Designing a nanobody against PatD

A tyrosine stands out on the helical site of the target, the heterocyst frequency control protein PatD from Moorena, offering both an aromatic face and a hydroxyl group. All structures and binding effects here are model predictions, and experiments might show something different.

Target sequence: MLSQSHDQALREFQQALEQMYCQVDPDDVARSALQEQFQALKGLFITQIASISASDIPLDYVSRWQSLKTEIYKQIRLLENDLMLLQASRSAETAKLRQKGVCDRIQTLIQYCQGWLQQSQEQP

Starting nanobody: QVQLVESGGGMVQPGGSLRLSCAASGFTYKNYLDAWVRRAPGKGPEWVSTINSKGSGTYYADSVKGRFTISRDNAKNTLYLQMNSLKPEDTALYYCARLPFSSSGGSSSLVIYWGQGTQVTVSS

Numbering is sequential along each chain, with no antibody scheme. At the start, the binder's CDR3 residues Leu99, Phe101 and Leu110 gather around that tyrosine, target Tyr73. Binder Trp47 and Tyr59 meet target Gln39, binder Val37 and Pro45 cover target Thr47, and binder Ile112 and Trp114 rest on target Ala50 and Ser51, respectively. Every swap is made in the binder, on the best design so far, called the template.

Problem: What does isoleucine in place of Thr58, in CDR2, do?

Solution: The design ranks far worse, with no reliable docking. Thr58 has no steady contact with PatD, so contacts do not explain the loss.

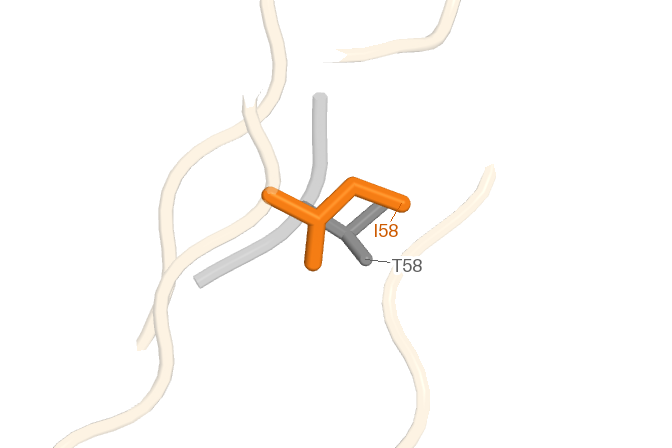
Isoleucine in place of Thr58, overlaid on the template's pose, with the old side chain gray, the new one orange, and no target residue (blue in other close-ups) near enough to draw. Here and below, any dashes link polar atoms that lie close in one sampled model; the discussion ignores those that don't recur across predictions.

Problem: How about arginine in place of Tyr59, in CDR2, with isoleucine in place of Leu110?

Solution: The modelled interaction gets much weaker. In the template, Tyr59 lies against target Gln39, while Leu110 nestles among target Phe45, Lys69, Thr70 and Tyr73 and makes a backbone hydrogen bond to Thr70. The variant has no trustworthy placement, and either the added charge or the altered branching could be responsible.

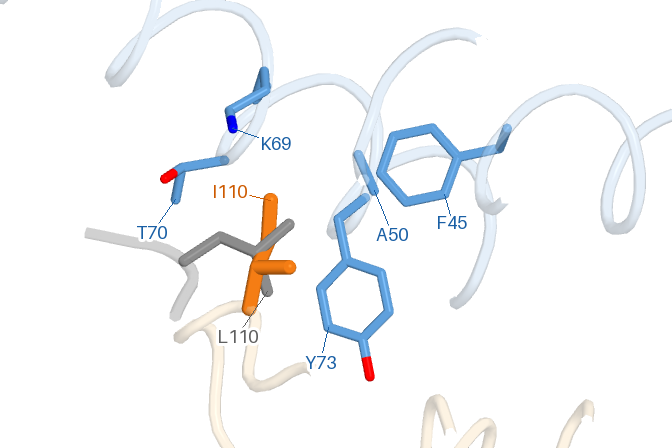
Isoleucine in place of Leu110, with target Phe45, Lys69, Thr70 and Tyr73.

Problem: What follows from arginine in place of Ser102, in CDR3?

Solution: This round ranks far worse, and the binding mode becomes uncertain. Ser102 has no lasting target contact to lose, but a long, charged side chain may disturb the loop.

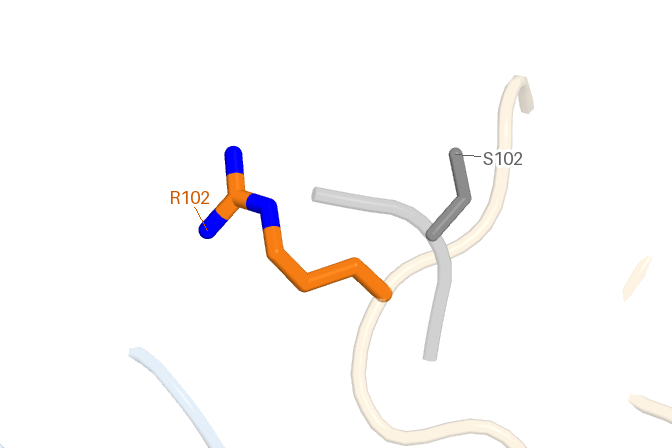
Arginine in place of Ser102, overlaid on the template's pose, with no target residue nearby.

Problem: What happens with glycine in place of Leu99 and valine in place of Leu110?

Solution: The ranking falls steeply, and no convincing complex emerges. Leu99 presses against target Tyr73 and makes a backbone hydrogen bond to it. Shrinking both leucines plausibly strips nonpolar cover from that ring, though their effects cannot be separated.

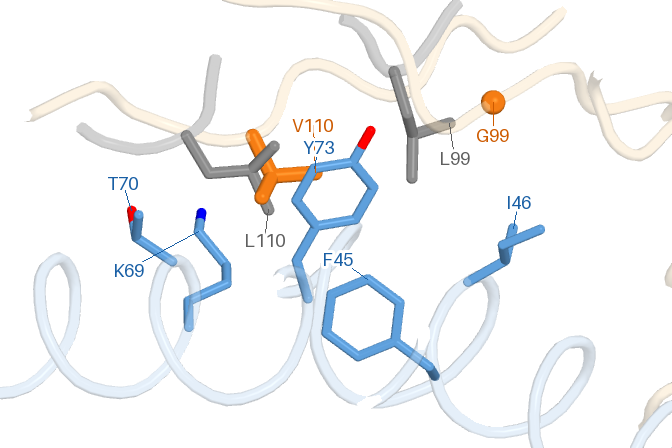
Glycine in place of Leu99 and valine in place of Leu110, with target Phe45, Ile46, Thr70 and Tyr73.

Problem: What about threonine in place of Leu99, alone?

Solution: It ranks far worse, without a dependable pose. Threonine keeps the backbone groups but is shorter and more polar, which suggests that leucine's side chain matters beside target Tyr73.

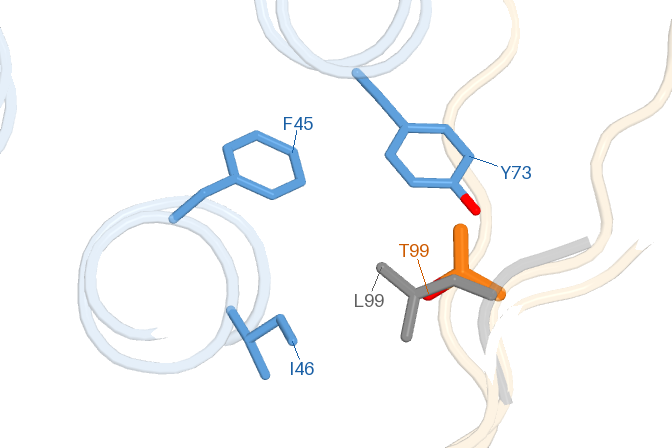
Threonine in place of Leu99, overlaid on the template's pose, with target Phe45, Ile46 and Tyr73.

Problem: How does asparagine in place of Ser109, in CDR3, fare?

Solution: The ranking hardly moves, and the template stays. Serine grazes target Thr70, and asparagine brushes target Gln66 as well, apparently too lightly to matter.

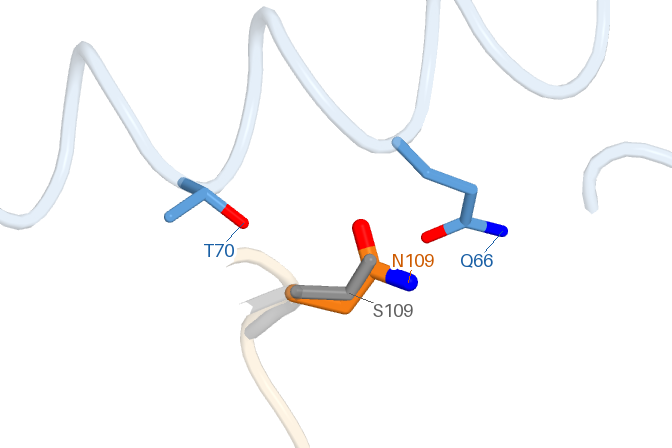
Asparagine in place of Ser109, with target Gln66 and Thr70.

Problem: What does arginine in place of Tyr59 do by itself?

Solution: The modelled interaction gets much weaker, and the binder's placement is in doubt. A flexible, charged chain seems a poor substitute for a flat ring against target Gln39. This swap alone could account for the second round's loss, leaving isoleucine at binder position 110 unjudged.

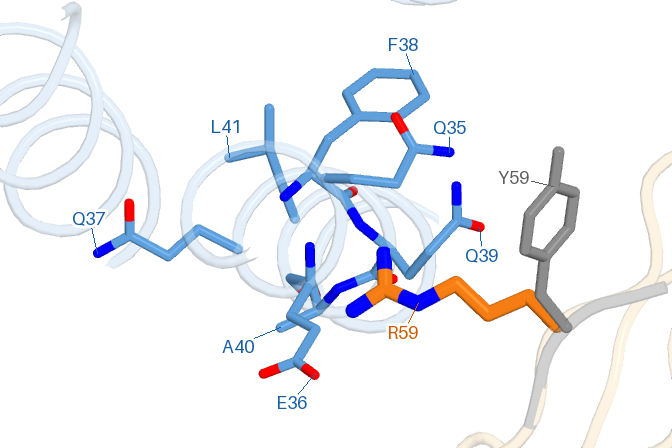
Arginine in place of Tyr59, overlaid on the template's pose, with target residues including Gln35, Glu36 and Gln39.

Problem: What comes of tyrosine in place of Leu33, in CDR1, with alanine in place of Phe101?

Solution: The pair ranks about level with the template and is not kept. Leu33 skims target Lys42, Ile46, Tyr73 and Arg77, while the tyrosine skims only Lys42. Alanine gives up Phe101's packing against target Tyr73, Lys74 and Arg77, so that ring may be dispensable, unless the other swap compensates.

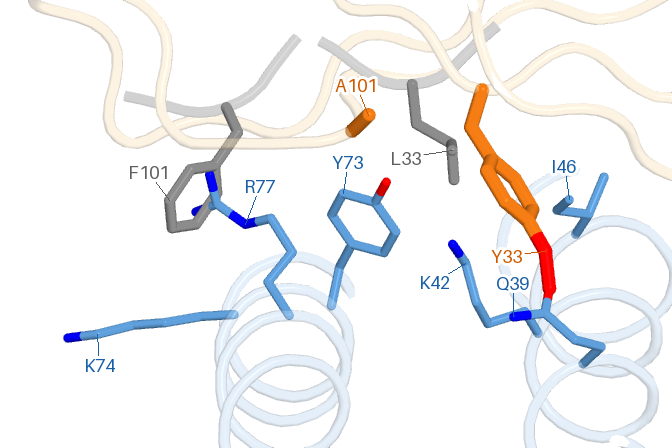
Tyrosine in place of Leu33 and alanine in place of Phe101, with target Lys42, Tyr73, Lys74 and Arg77.

Problem: And tyrosine in place of Leu33 with histidine in place of Ser109?

Solution: The modelled interaction is essentially unchanged, so neither swap is kept. The tyrosine now leans on target Lys42, histidine only grazes target Thr70 as serine does, and binder Leu110 gains contact with target Ala50. Extra contact need not improve a design.

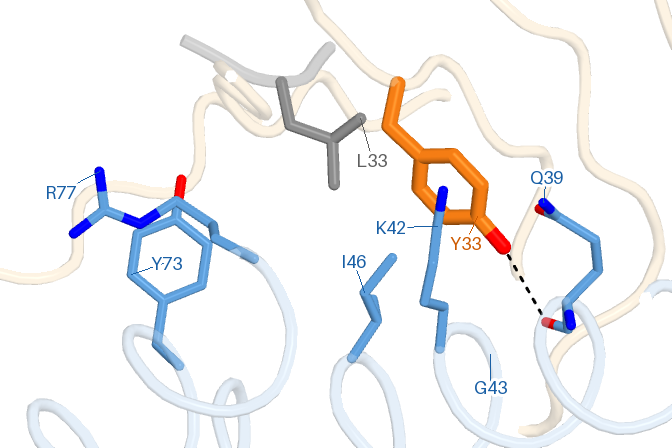
Tyrosine in place of Leu33, with target residues including Lys42, Ile46 and Tyr73.

Problem: What is the effect of arginine in place of Tyr32, in CDR1?

Solution: It ranks about the same, and the starting design remains the template. A faint contact with target Arg77 disappears, while binder Leu33 settles against target Ile46 and binder Leu99 against target Phe45, to no clear net benefit.

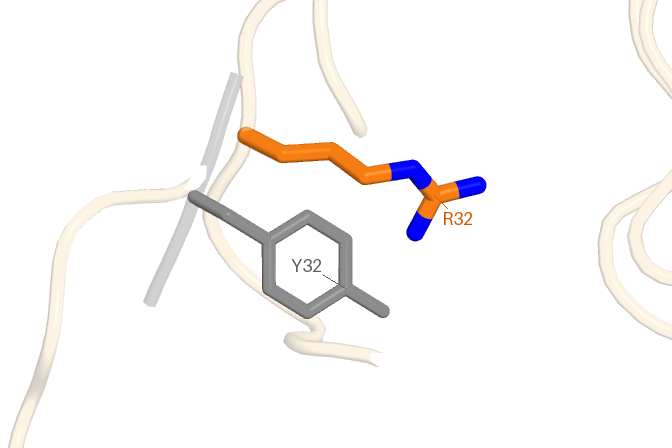
Arginine in place of Tyr32, with no target residue close enough to draw.

Problem: What happens with glycine in place of Pro100, in CDR3?

Solution: The modelled interaction gets much stronger, and this design becomes the template. Proline only brushes target Tyr73 and glycine has no steady contact, so direct packing does not explain the gain. Removing proline's backbone constraint may let neighbouring loop residues sit more comfortably.

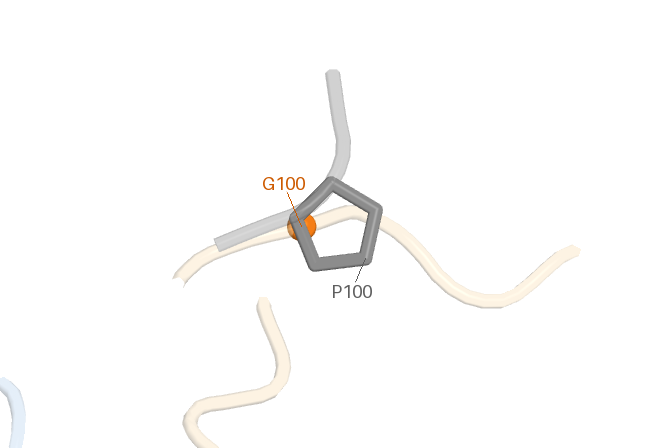
Glycine in place of Pro100, with no target residue nearby.

Problem: With Gly100 carried forward, what about glycine in place of Asn52, in CDR2, and valine in place of Leu110?

Solution: The design ranks worse. Position 52 has no steady target contact either way. Valine retains target Lys69, Thr70, Tyr73 and the backbone hydrogen bond but loses target Phe45. Its shorter reach is a likely cause, although the new glycine may contribute.

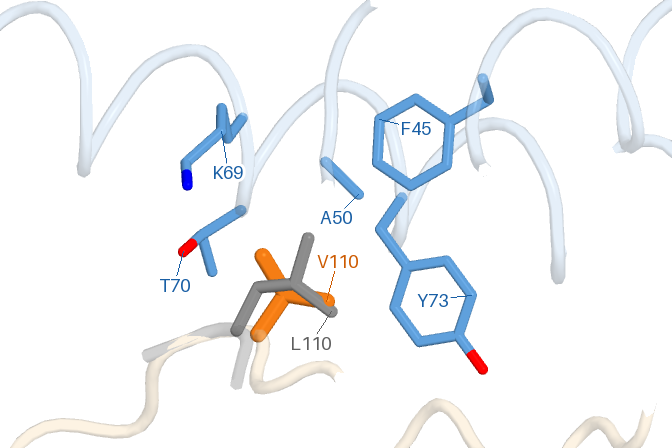
Valine in place of Leu110, with target Phe45, Lys69, Thr70 and Tyr73.

Problem: How do glycine in place of Leu33 and, in CDR2, serine in place of Gly55 fare?

Solution: Together they rank far worse. In this template Leu33 rests against target Lys42, and glycine loses that contact, although binder Tyr32 gains packing with target Arg77. Position 55 makes no steady contact before or after. Lost bulk or a changed backbone preference in either loop could be the cause.

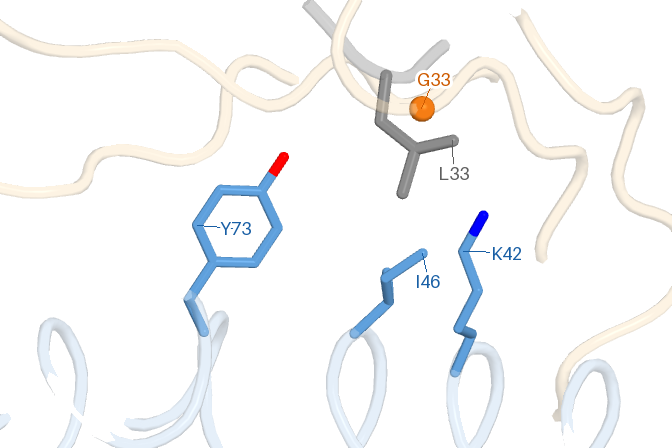
Glycine in place of Leu33, with target Lys42, Ile46 and Tyr73.

Problem: What does threonine in place of Leu110 do?

Solution: The modelled interaction gets far weaker, and no reliable pose remains. This lone swap suggests that a short, polar side chain cannot fill leucine's space among target Phe45, Lys69, Thr70 and Tyr73.

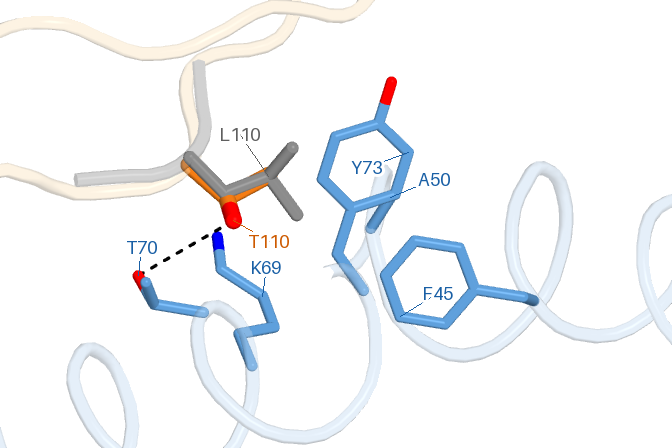
Threonine in place of Leu110, with target Phe45, Lys69, Thr70 and Tyr73.

Problem: What about isoleucine in place of Thr50, in CDR2, with tyrosine in place of Leu110?

Solution: This round ranks far worse, with the docking left uncertain. Tyrosine may be too bulky for leucine's niche. However, Thr50 lightly touches target Gln39 and Ile46, and its replacement could also be at fault.

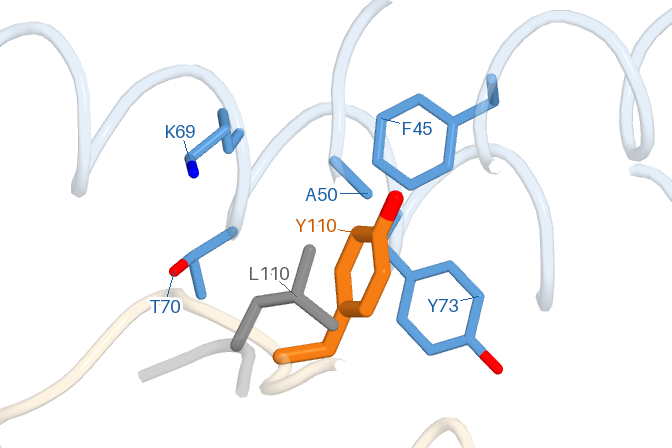
Tyrosine in place of Leu110, overlaid on the template's pose, with target Phe45, Lys69, Thr70 and Tyr73.

Problem: What comes of isoleucine in place of Thr58 with phenylalanine in place of Ile112, in CDR3?

Solution: The design ranks better, and both swaps enter the template. Ile112 meets only target Ala50, whereas the broader ring also covers target Ser51. That may explain the gain, but no round isolates it. Ile58 makes no steady contact, and its large cost in the first round suggests that its effect depends on the surrounding sequence.

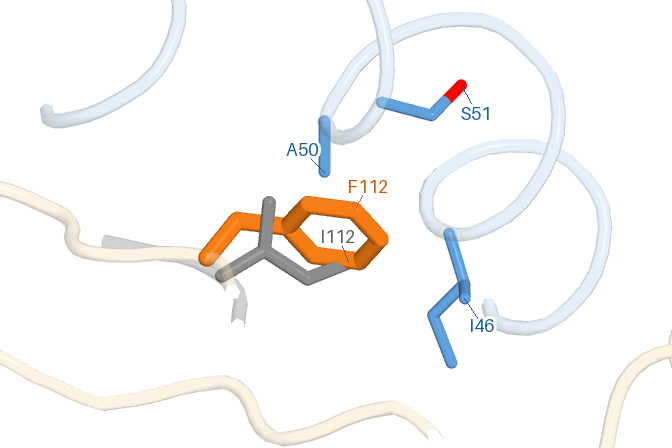
Phenylalanine in place of Ile112, with target Ile46, Ala50 and Ser51.

The best design overall carries Ile58, Gly100 and Phe112. It ranks far better than the start, and its interface is predicted with confidence.

Final nanobody: QVQLVESGGGMVQPGGSLRLSCAASGFTYKNYLDAWVRRAPGKGPEWVSTINSKGSGIYYADSVKGRFTISRDNAKNTLYLQMNSLKPEDTALYYCARLGFSSSGGSSSLVFYWGQGTQVTVSS

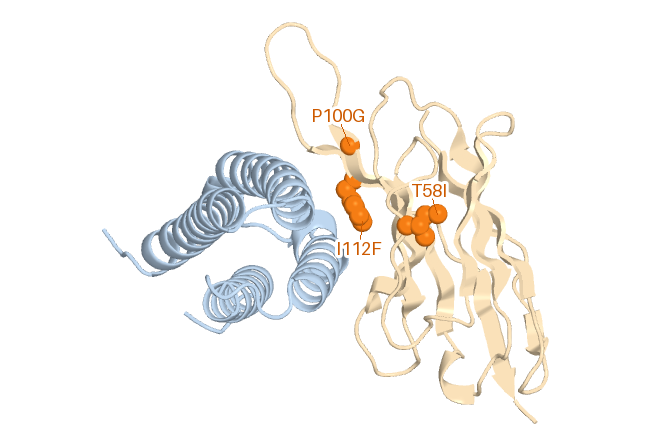
The whole final complex, with the target pale blue, the binder pale orange, and the side chains that differ from the start as orange spheres.

Against PatD, the predictions favor leucines at binder positions 99 and 110, both lying against target Phe45 and Tyr73, with glycine rather than proline at position 100. They also favor keeping binder Tyr59, whose ring ends up against target Gln35 and Gln39. Paired swaps more tentatively support a sizeable side chain at binder position 33, beside target Lys42, and an aromatic one at 112, over target Ala50 and Ser51. The binder's framework adds packing through Val37, Pro45, Trp47 and Trp114, and a salt bridge from Lys65 to target Glu36, though no round tests these.

Binder positions 32 and 109 appear tolerant, and 101 may be too, despite its broad contact. The swaps to avoid, as modelled, are threonine at 99 or 110 and arginine at 59 or 102. Any other departure from the two leucines deserves caution, since every variant that changes either one ranks lower.